Minibinder substitutions against an AsnC/Lrp ligand binding domain protein

The target is a transcription regulator AsnC/Lrp ligand binding domain-containing protein from the TACK group.

Target sequence: MTMKVYLGLFCKVGTPRKVLKALLNLNIPRGDIFLLFGTIDILIEFEKLKNLDEFIEKWFKPITMIGADEGLIVETLTLIVGQEGPSYAEIPFALIFVNTKPSAFEDVRRSVLAIPEVLSADHVFGPYDIVCHVRARDRVDLERVLLSIQTSGSDIQRTLTCIVKEVY

Starting binder sequence: MTLDLERALRVRLDEAERSPDAHMIDLLQSIIRIFGANLPAFPDLSAEDIEDARRILRRVRRRLRRARARR

This is the structural model for those sequences.
Amino acid sequence: MTMKVYLGLFCKVGTPRKVLKALLNLNIPRGDIFLLFGTIDILIEFEKLKNLDEFIEKWFKPITMIGADEGLIVETLTLIVGQEGPSYAEIPFALIFVNTKPSAFEDVRRSVLAIPEVLSADHVFGPYDIVCHVRARDRVDLERVLLSIQTSGSDIQRTLTCIVKEVY
Amino acid sequence: MTLDLERALRVRLDEAERSPDAHMIDLLQSIIRIFGANLPAFPDLSAEDIEDARRILRRVRRRLRRARARR
């Protein structure tokens, strides 16, 4: 059995690229680091983890020590994946984090996956319930995609949208 | 499989008691909240185990708060 984890980093104002540079010196697989516009500054996908110990010892501890003397990482967000969405082979335009009413996540996830611009949607455990990976042509188009997600059912309580700047 | 998760949690709670770290405490709180809310789906931790972990985290948070205040 393997597990997937998302680690979100909230960086000290003005420092996300400084933290990113330090992350690139760790042996994180290529294509797993997202530099974002939005509330979350950096999101990292860890796939095929053996267990929680591997995540904590190999990744969480070294990463959270980055710039510790300067307080570069102010807060972290951890989402443990319950059910992975489909694979896709492009850089998403945005990541949209969704909260649903209790027990509604499965129906909501199915509904958002039916939206053509939704490349994938993972069910996660943590402060959010679903992580959507979306395509869009530009920010105006993203607003349309976001509206489609938000209106896919009355069981969506909150969304957080982060535009992907770069993927490493 | 499920036992590995319980062991990992207990090890990290013990480490947090010895050397409190804000990020680790936040991680542990998130994990415990996840399991407390989803206990029937994750039978690794009993209600007693969850409550024990909560008590440890309260103690660790208090220690961290005191350490910050001394600065």
């Amino acid at each position: 059995m393997t597990m997937k984890v998302y680690l979100g980093l909230f960086c000290k104002v003005g420092t996300p690229r400084k933290v990113l540079k330090a992350l690139l010196n760790l042996n994180i697989p290529r294509g797993d680091i997202f530099l974002l516009f939005g509330t979350i500054d950096i999101l990292i996908e860890f796939e095929k983890l053996k267990n929680l110990d591997e995540f904590i010892e190999k990744w969480f501890k070294p990463i959270t020590m980055i710039g510790a003397d300067e307080g570069l990482i102010v807060e972290t967000l951890t989402l443990i994946v319950g059910q992975e969405g489909p694979s896709y082979a492009e850089i998403p335009f945005a990541l949209i984090f969704v909260n649903t009413k209790p027990s509604a996540f499965e129906d909501v996830r199915r509904s958002v996956l039916a939206i053509p611009e939704v490349l994938s949607a993972d069910h996660v455990f943590g402060p959010y319930d679903i992580v959507c990976h979306v395509r869009a042509r530009d920010r105006v188009d993203l607003e349309r995609v976001l509206l489609s997600i938000q209106t896919s059912g009355s069981d969506i309580q909150r969304t957080l949208t982060c535009i992907v700047k770069e993927v490493y | 499989m499920t036992l590995d998760l319980e062991r990992a949690l207990r090890v990290r709670l013990d480490e947090a008691e010895r050397s409190p770290d804000a990020h680790m405490i936040d991680l542990l709180q998130s994990i415990i909240r996840i399991f407390g809310a989803n206990l029937p789906a994750f039978p690794d931790l009993s209600a007693e185990d969850i409550e024990d972990a909560r008590r440890i985290l309260r103690r660790v948070r208090r220690r961290l708060r005191r350490a910050r205040a001394r600065r």

All structures and binding effects here are computed estimates that have not been tested by experiment.

The first design makes H23F in the starting binder, the initial baseline. His23, on helix 2, lies against the target's Phe60, Thr64, Ile73, Glu75 and Thr76 and hydrogen-bonds to the backbone of Ile73. The binder with H23F is predicted to be a stronger hit and becomes the baseline. Phe23 gives up the hydrogen bond but keeps the packing and adds Val74, so a nonpolar ring probably suits this largely hydrophobic patch better. Elsewhere, binder Arg7 gains a salt bridge to target Asp53, and binder Ile34 reaches target Ile80.

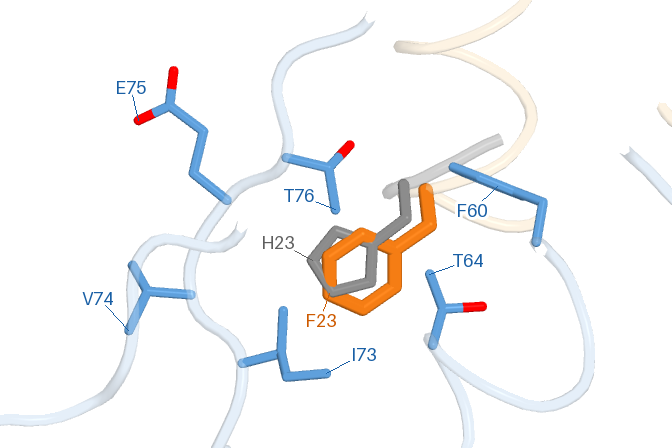
H23F beside target Phe60, Thr64, Ile73 and Val74, with the old side chain in gray, the new one in orange and target residues in blue. In every panel, a dashed line is a polar contact in that particular model; the description keeps to bonds found in a majority of the models.

M24L changes the next residue of helix 2, which rests on the target's Ile56, Phe60 and Lys61. Against the baseline, predicted binding is a tie, and the baseline stays. Leu24 only grazes Ile56 and Phe60, which suggests that methionine's longer reach contributes little.

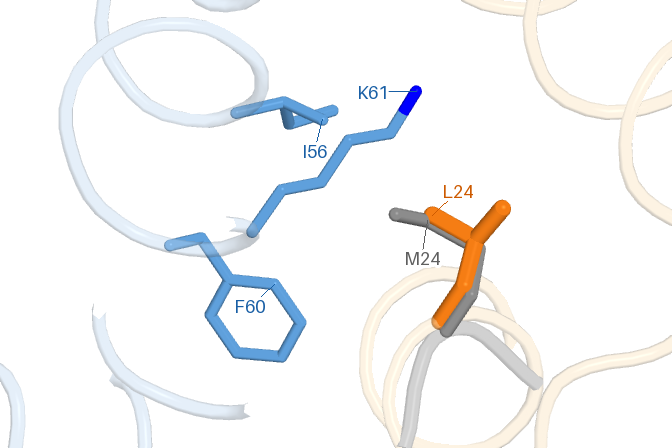
M24L with target Ile56, Phe60 and Lys61.

A22R replaces a helix 2 alanine that has no consistent contact with the target. Placed in the baseline, it shifts predicted binding very unfavorably. Arg22 hydrogen-bonds to the backbone of target Val74, but the binder's Phe23 loses Val74 and its Ile34 loses Ile80. The long side chain may gain its bond at the expense of the helix's packing.

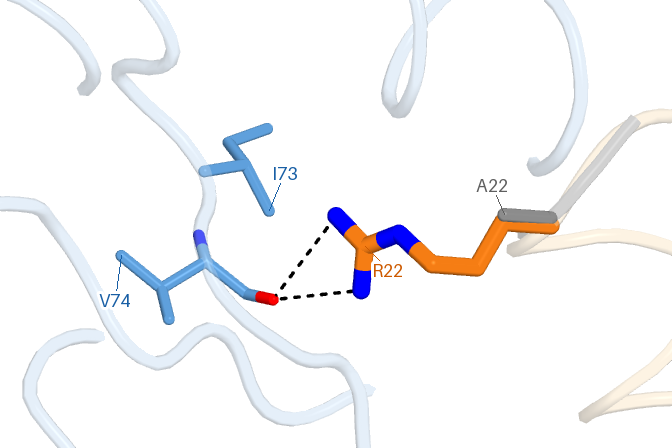
A22R with target Ile73 and Val74.

F23I+L27N alters neighboring turns of helix 2. Phe23 covers the target's Phe60, Thr64 and Ile73 through Thr76, while Leu27 sits against Phe55, Ile56, Phe60 and Thr78. If the binder acquires both substitutions, the complex is expected to be far less stable. The model cannot place this binder reliably. Losing the ring and putting an amide on a hydrophobic surface could both hurt, and their effects cannot be separated here.

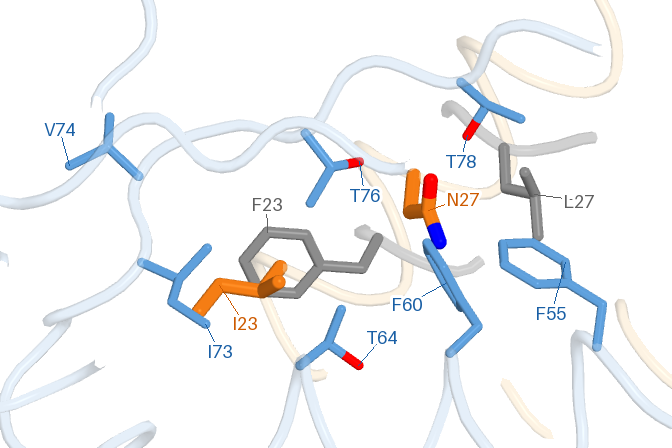
F23I+L27N overlaid on the baseline pose, with target Phe55, Phe60, Thr64, Ile73 and Thr78.

I34K acts further along helix 2, where Ile34 contacts the target's Ile80, Phe125 and Gly126. With I34K present, the binder's hold is predicted to loosen greatly. Lys34 still touches Ile80 and Phe125, but the binder shifts. Its Ser30 now packs and hydrogen-bonds at target Thr78, its Asp26 approaches the like-charged target Glu75, and its Arg7 loses the bridge to Asp53. A long, charged side chain probably fits this nonpolar spot poorly.

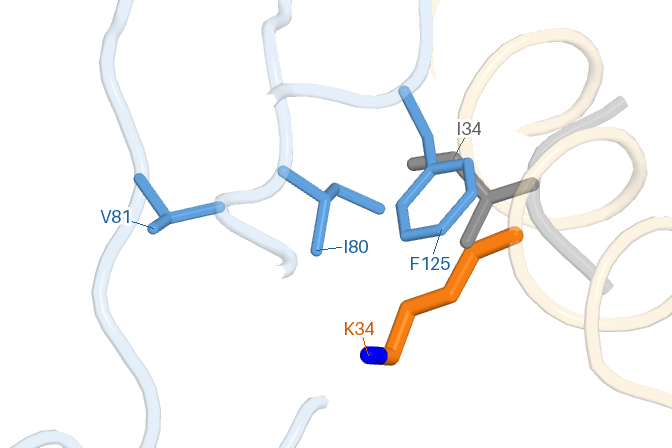
I34K with target Ile80, Val81 and Phe125, the baseline binder overlaid on the new pose.

L27Y substitutes the binder leucine that lies among the target's Phe55, Ile56, Phe60 and Thr78. The binder with L27Y is predicted to be a much weaker hit than the baseline. No dependable pose emerges, so the new contacts are unknown. Tyrosine may be too bulky, and its hydroxyl too polar, for a site that leucine already fills.

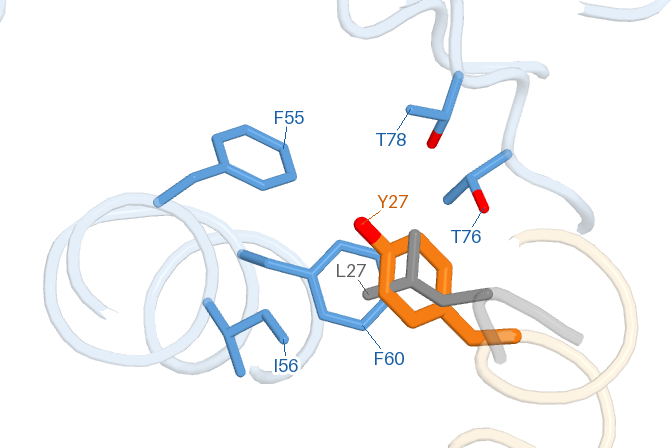
L27Y with target Phe55, Ile56, Phe60, Thr76 and Thr78.

F23N returns to the binder ring that spans the target's Phe60, Thr64 and Ile73 through Thr76. In predicted binding, the advantage goes to the baseline by a wide margin. Asn23 keeps Phe60 and Thr64 but loses the whole stretch from Ile73 to Thr76. It seems too small and polar to link the target's helix and strand as either ring does.

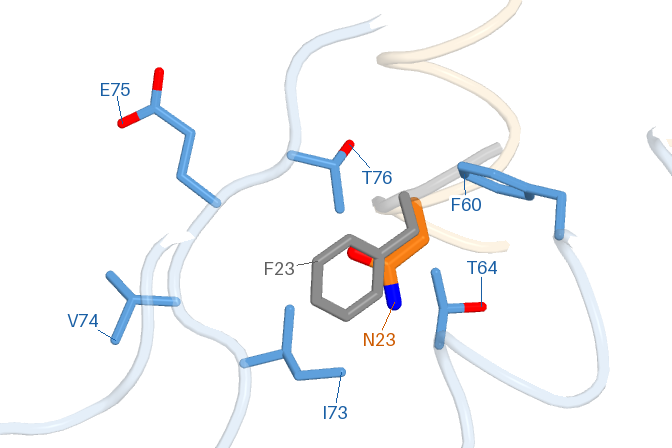
F23N with target Phe60, Thr64 and Ile73 through Thr76.

R12F is on helix 1, where Arg12 forms salt bridges with the target's Asp53 and Glu57, packs against Ile56 and Glu57, and sits near the like-charged Lys61. The substitution moves predicted binding sharply in the unfavorable direction. Phe12 touches only target Leu52, and binder Ile34 loses Ile80. The likely cost is removing a polar partner for the acidic residues with nothing to replace it.

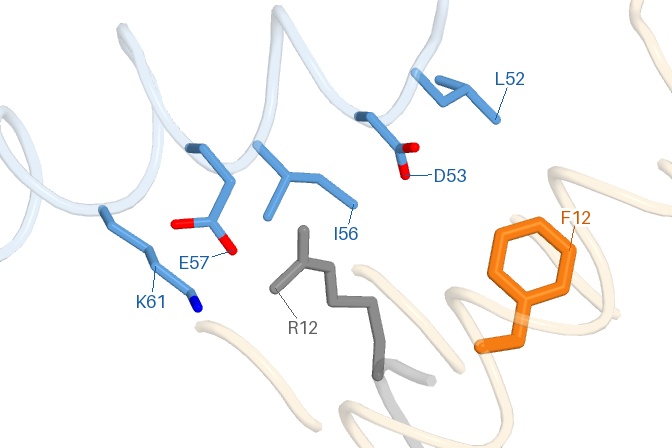
R12F with target Leu52, Asp53, Ile56, Glu57 and Lys61.

F23K again replaces the binder phenylalanine lying on the target's Phe60, Thr64 and Ile73 through Thr76. Assuming the binder acquires F23K, the modeled complex is much less stable. Its pose is too uncertain to read. Although target Glu75 is nearby, a flexible, charged chain presumably cannot stand in for a flat ring on this surface.

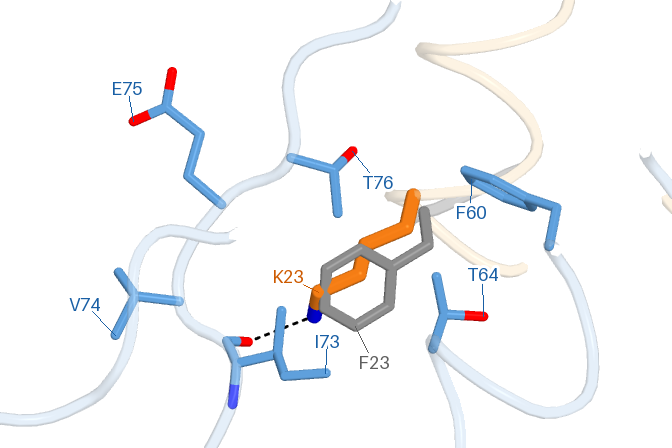
F23K with target Phe60, Thr64 and Ile73 through Thr76.

M1Y changes the binder's first residue, which lies in a loop and touches the target's own Met1. Provided M1Y is present, the predicted hold is far looser. The model settles on no trustworthy arrangement, and the small terminal contact does not explain so large an effect.

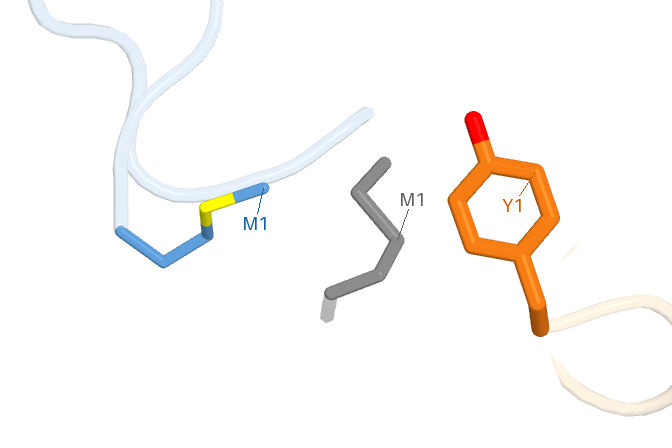
M1Y overlaid on the baseline pose, with target Met1.

L5I swaps in an isomer on helix 1, where Leu5 only brushes target Leu52. This binder is predicted to be a far weaker hit than the baseline. Ile5 makes no lasting contact with the target. Its beta-branched side chain may sit less well in the helix, but the lost contact alone hardly accounts for the drop.

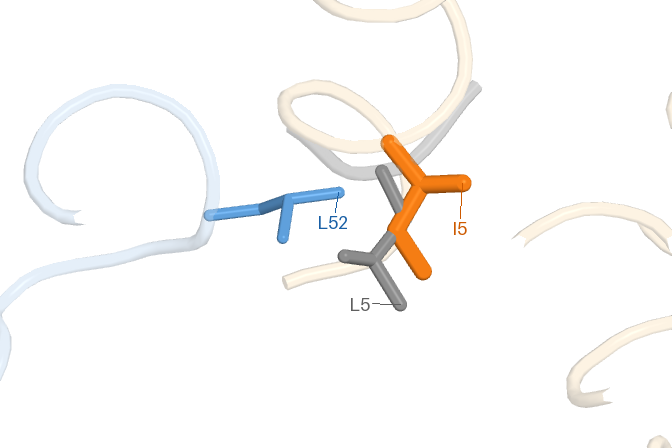
L5I with target Leu52.

I34W revisits the binder isoleucine on the target's Ile80, Phe125 and Gly126. Between variant and baseline, computed binding heavily favors the baseline. Trp34 touches Met3, Leu52, Ile80 and Phe125, but the binder moves much as it does with I34K, again bringing its Asp26 near target Glu75 and breaking its Arg7 bridge to Asp53. The shared response suggests that a side chain longer than isoleucine displaces the helix, whether charged or aromatic.

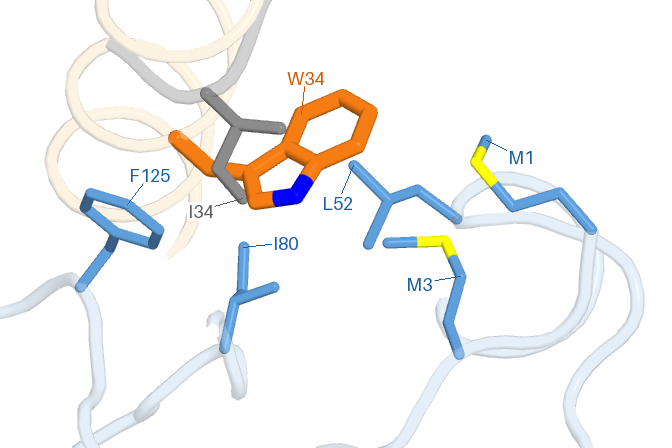
I34W with target Met3, Leu52, Ile80 and Phe125, the baseline binder overlaid on the new pose.

E15T replaces a helix 1 glutamate that forms a salt bridge with target Lys61 while lying near the like-charged Glu57. In the baseline, it causes a large unfavorable shift in predicted binding. Thr15 has no consistent target contact, and binder Arg7 also loses Asp53. The bridge to Lys61 appears to be worth more than relief from the repulsion.

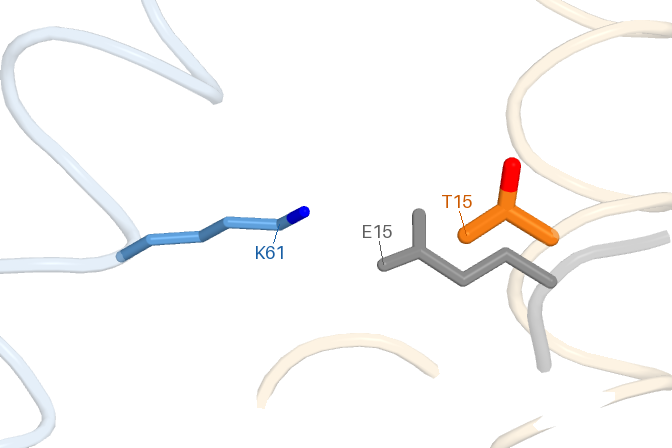
E15T with target Lys61.

I31L changes the helix 2 residue that packs against target Leu52. With this substitution, the complex is expected to be more stable, and the design becomes the baseline. Leu31 keeps the same partner, while binder Leu5 now packs properly on Leu52 and binder Phe35 reaches target Ile80. Leucine's shape and helical preference may let the surrounding side chains settle closer.

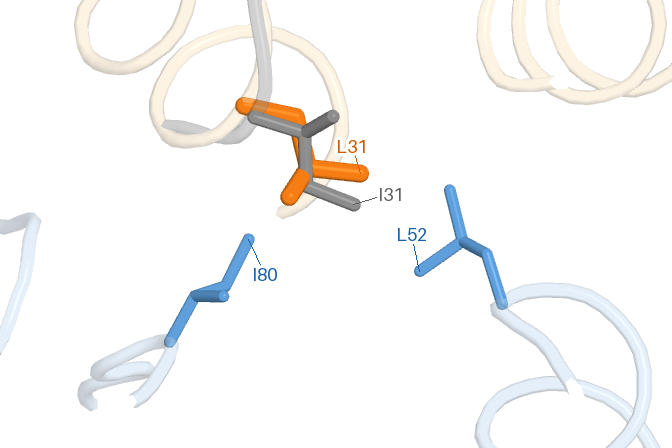
I31L with target Leu52 and Ile80.

V11R+R12Y changes adjacent residues on helix 1. Val11 has no steady target contact, while Arg12 bridges to the target's Asp53 and Glu57, packs on Ile56 and lies near Lys61. With both present, the binder's hold is predicted to tighten, making this the new baseline. Arg11 takes over the salt bridges, and Tyr12 packs on Asp53, Ile56 and Glu57 and hydrogen-bonds to Glu57. Unlike R12F, this design keeps a positive charge at the acidic patch and gives the ring a hydroxyl. That may explain the difference, though neither substitution is tested alone.

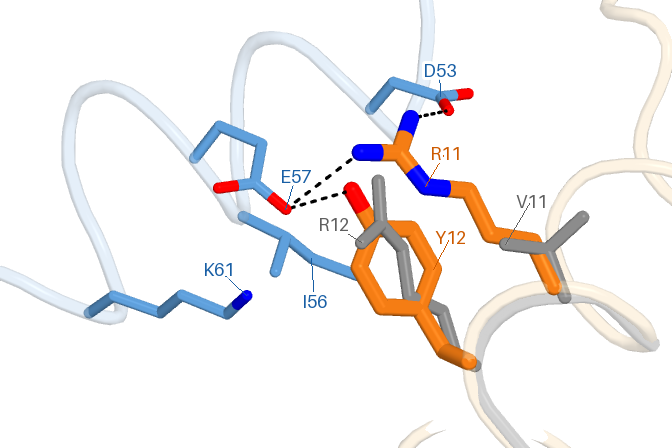
V11R+R12Y with target Asp53, Ile56, Glu57 and Lys61.

V60D is on helix 3, where the binder's Val60 makes no regular contact with the target. The binder with V60D is a weaker predicted hit than the baseline. Asp60 also stays clear of the target. Contacts appear near the binder's N-terminus, but its Leu27, Leu31 and Ile34 lose target Phe55, Leu52 and Ile80, respectively. The new charge may disturb the binder's own fold and so affect helix 2 indirectly.

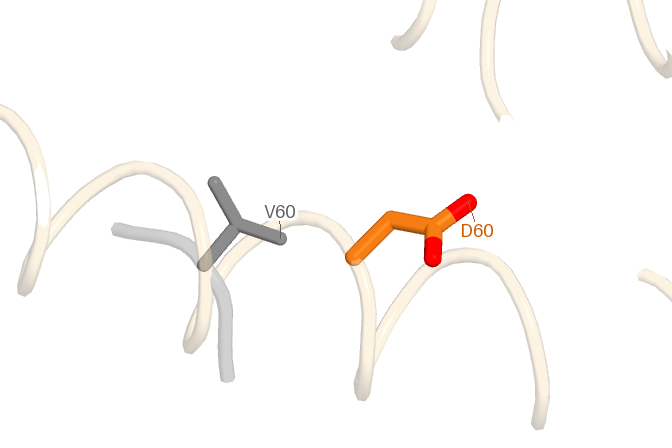
V60D, with the baseline binder overlaid on the new pose and no target residue close enough to draw.

F35M+R71Q combines a substitution at Phe35, which rests on target Ile80 from helix 2, with one at the terminal Arg71, which has no steady target contact. The baseline has the advantage in predicted binding. Neither new residue engages the target. Binder Asp4 gains target Asn51, but the binder's Leu5, Leu27 and Asn38 lose Leu52, Phe55 and Phe125, respectively. Loss of the ring is a plausible cause, although R71Q may contribute.

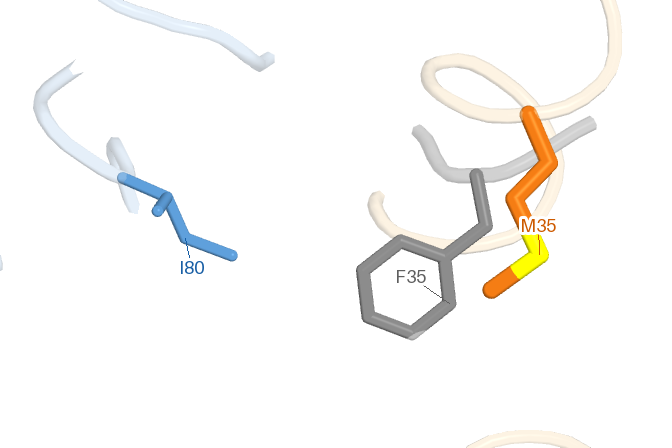
F35M, from the F35M+R71Q design, with target Ile80.

Y12E+E15R alters the charges on helix 1. Tyr12 lies on the target's Asp53, Ile56 and Glu57 and hydrogen-bonds to Glu57, while Glu15 pairs with Lys61. Placed in the baseline, these substitutions shift predicted binding very unfavorably. No reliable pose is found. Glu12 would face acidic residues and Arg15 would face Lys61, so repulsion at either position could be responsible.

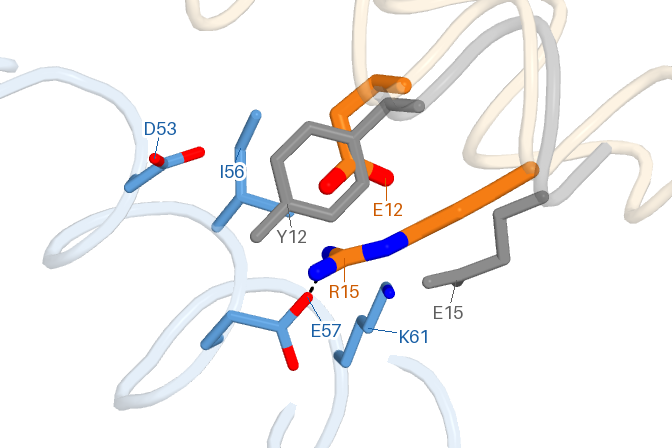
Y12E+E15R with target Asp53, Ile56, Glu57 and Lys61.

G36A adds a methyl group to a helix 2 glycine with no persistent target contact. Assuming the binder acquires it, the complex is expected to be about as stable as before, and the baseline is kept. Ala36 does not engage the target either, and alanine's usual benefit to a helix is not evident.

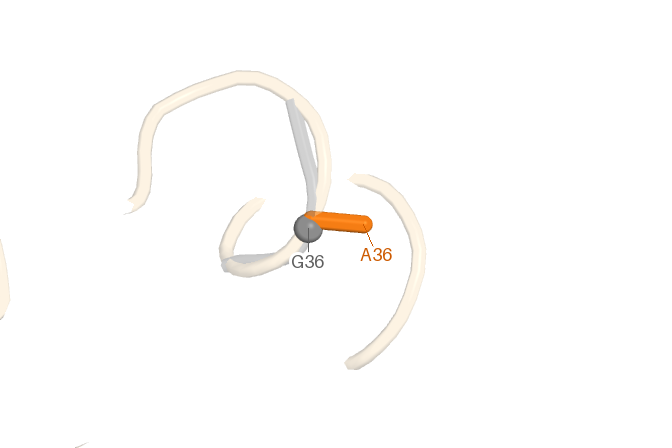
G36A, with no target residue close enough to draw.

The best design overall carries V11R+R12Y+H23F+I31L. It is predicted to bind far better than the starting binder, with a confidently modeled interface.

Final binder sequence: MTLDLERALRRYLDEAERSPDAFMIDLLQSLIRIFGANLPAFPDLSAEDIEDARRILRRVRRRLRRARARR

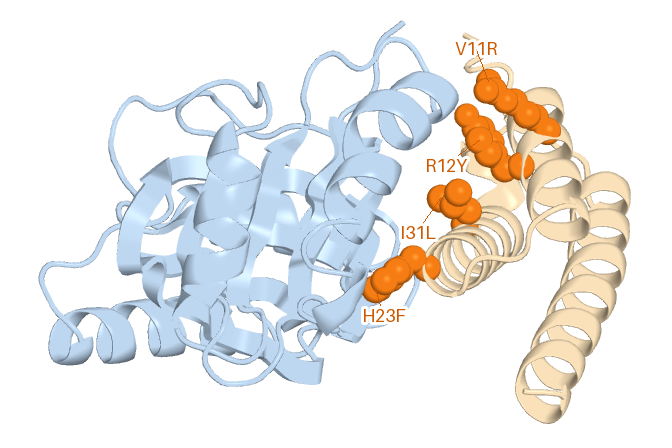
The whole final complex, with the target in pale blue, the binder in pale orange and side chains that differ from the start as orange spheres.

The predictions favor a closely fitted hydrophobic face on binder helix 2. Position 23 does best with phenylalanine against the target's Phe60, Thr64, Ile73 and Thr76. Leucine suits position 27, against Phe55, Ile56, Phe60 and Thr78, and position 31, against Leu52. Ile34 and Phe35 cover target Ile80, with Ile34 also reaching Phe125. On helix 1, the predictions favor Arg11 together with Tyr12 at the target's Asp53 and Glu57, and Glu15 opposite its Lys61. Binder positions 24 and 36 tolerate the conservative substitutions tried.

The models argue against small polar or charged residues at binder position 23, tyrosine at 27, and long side chains at 22 or 34. They also disfavor removing the partners of the target's charged residues or facing those residues with like charges. The binder's Met1, Leu5 and Val60 are best left alone, since substitutions there weaken predicted binding despite little or no direct contact.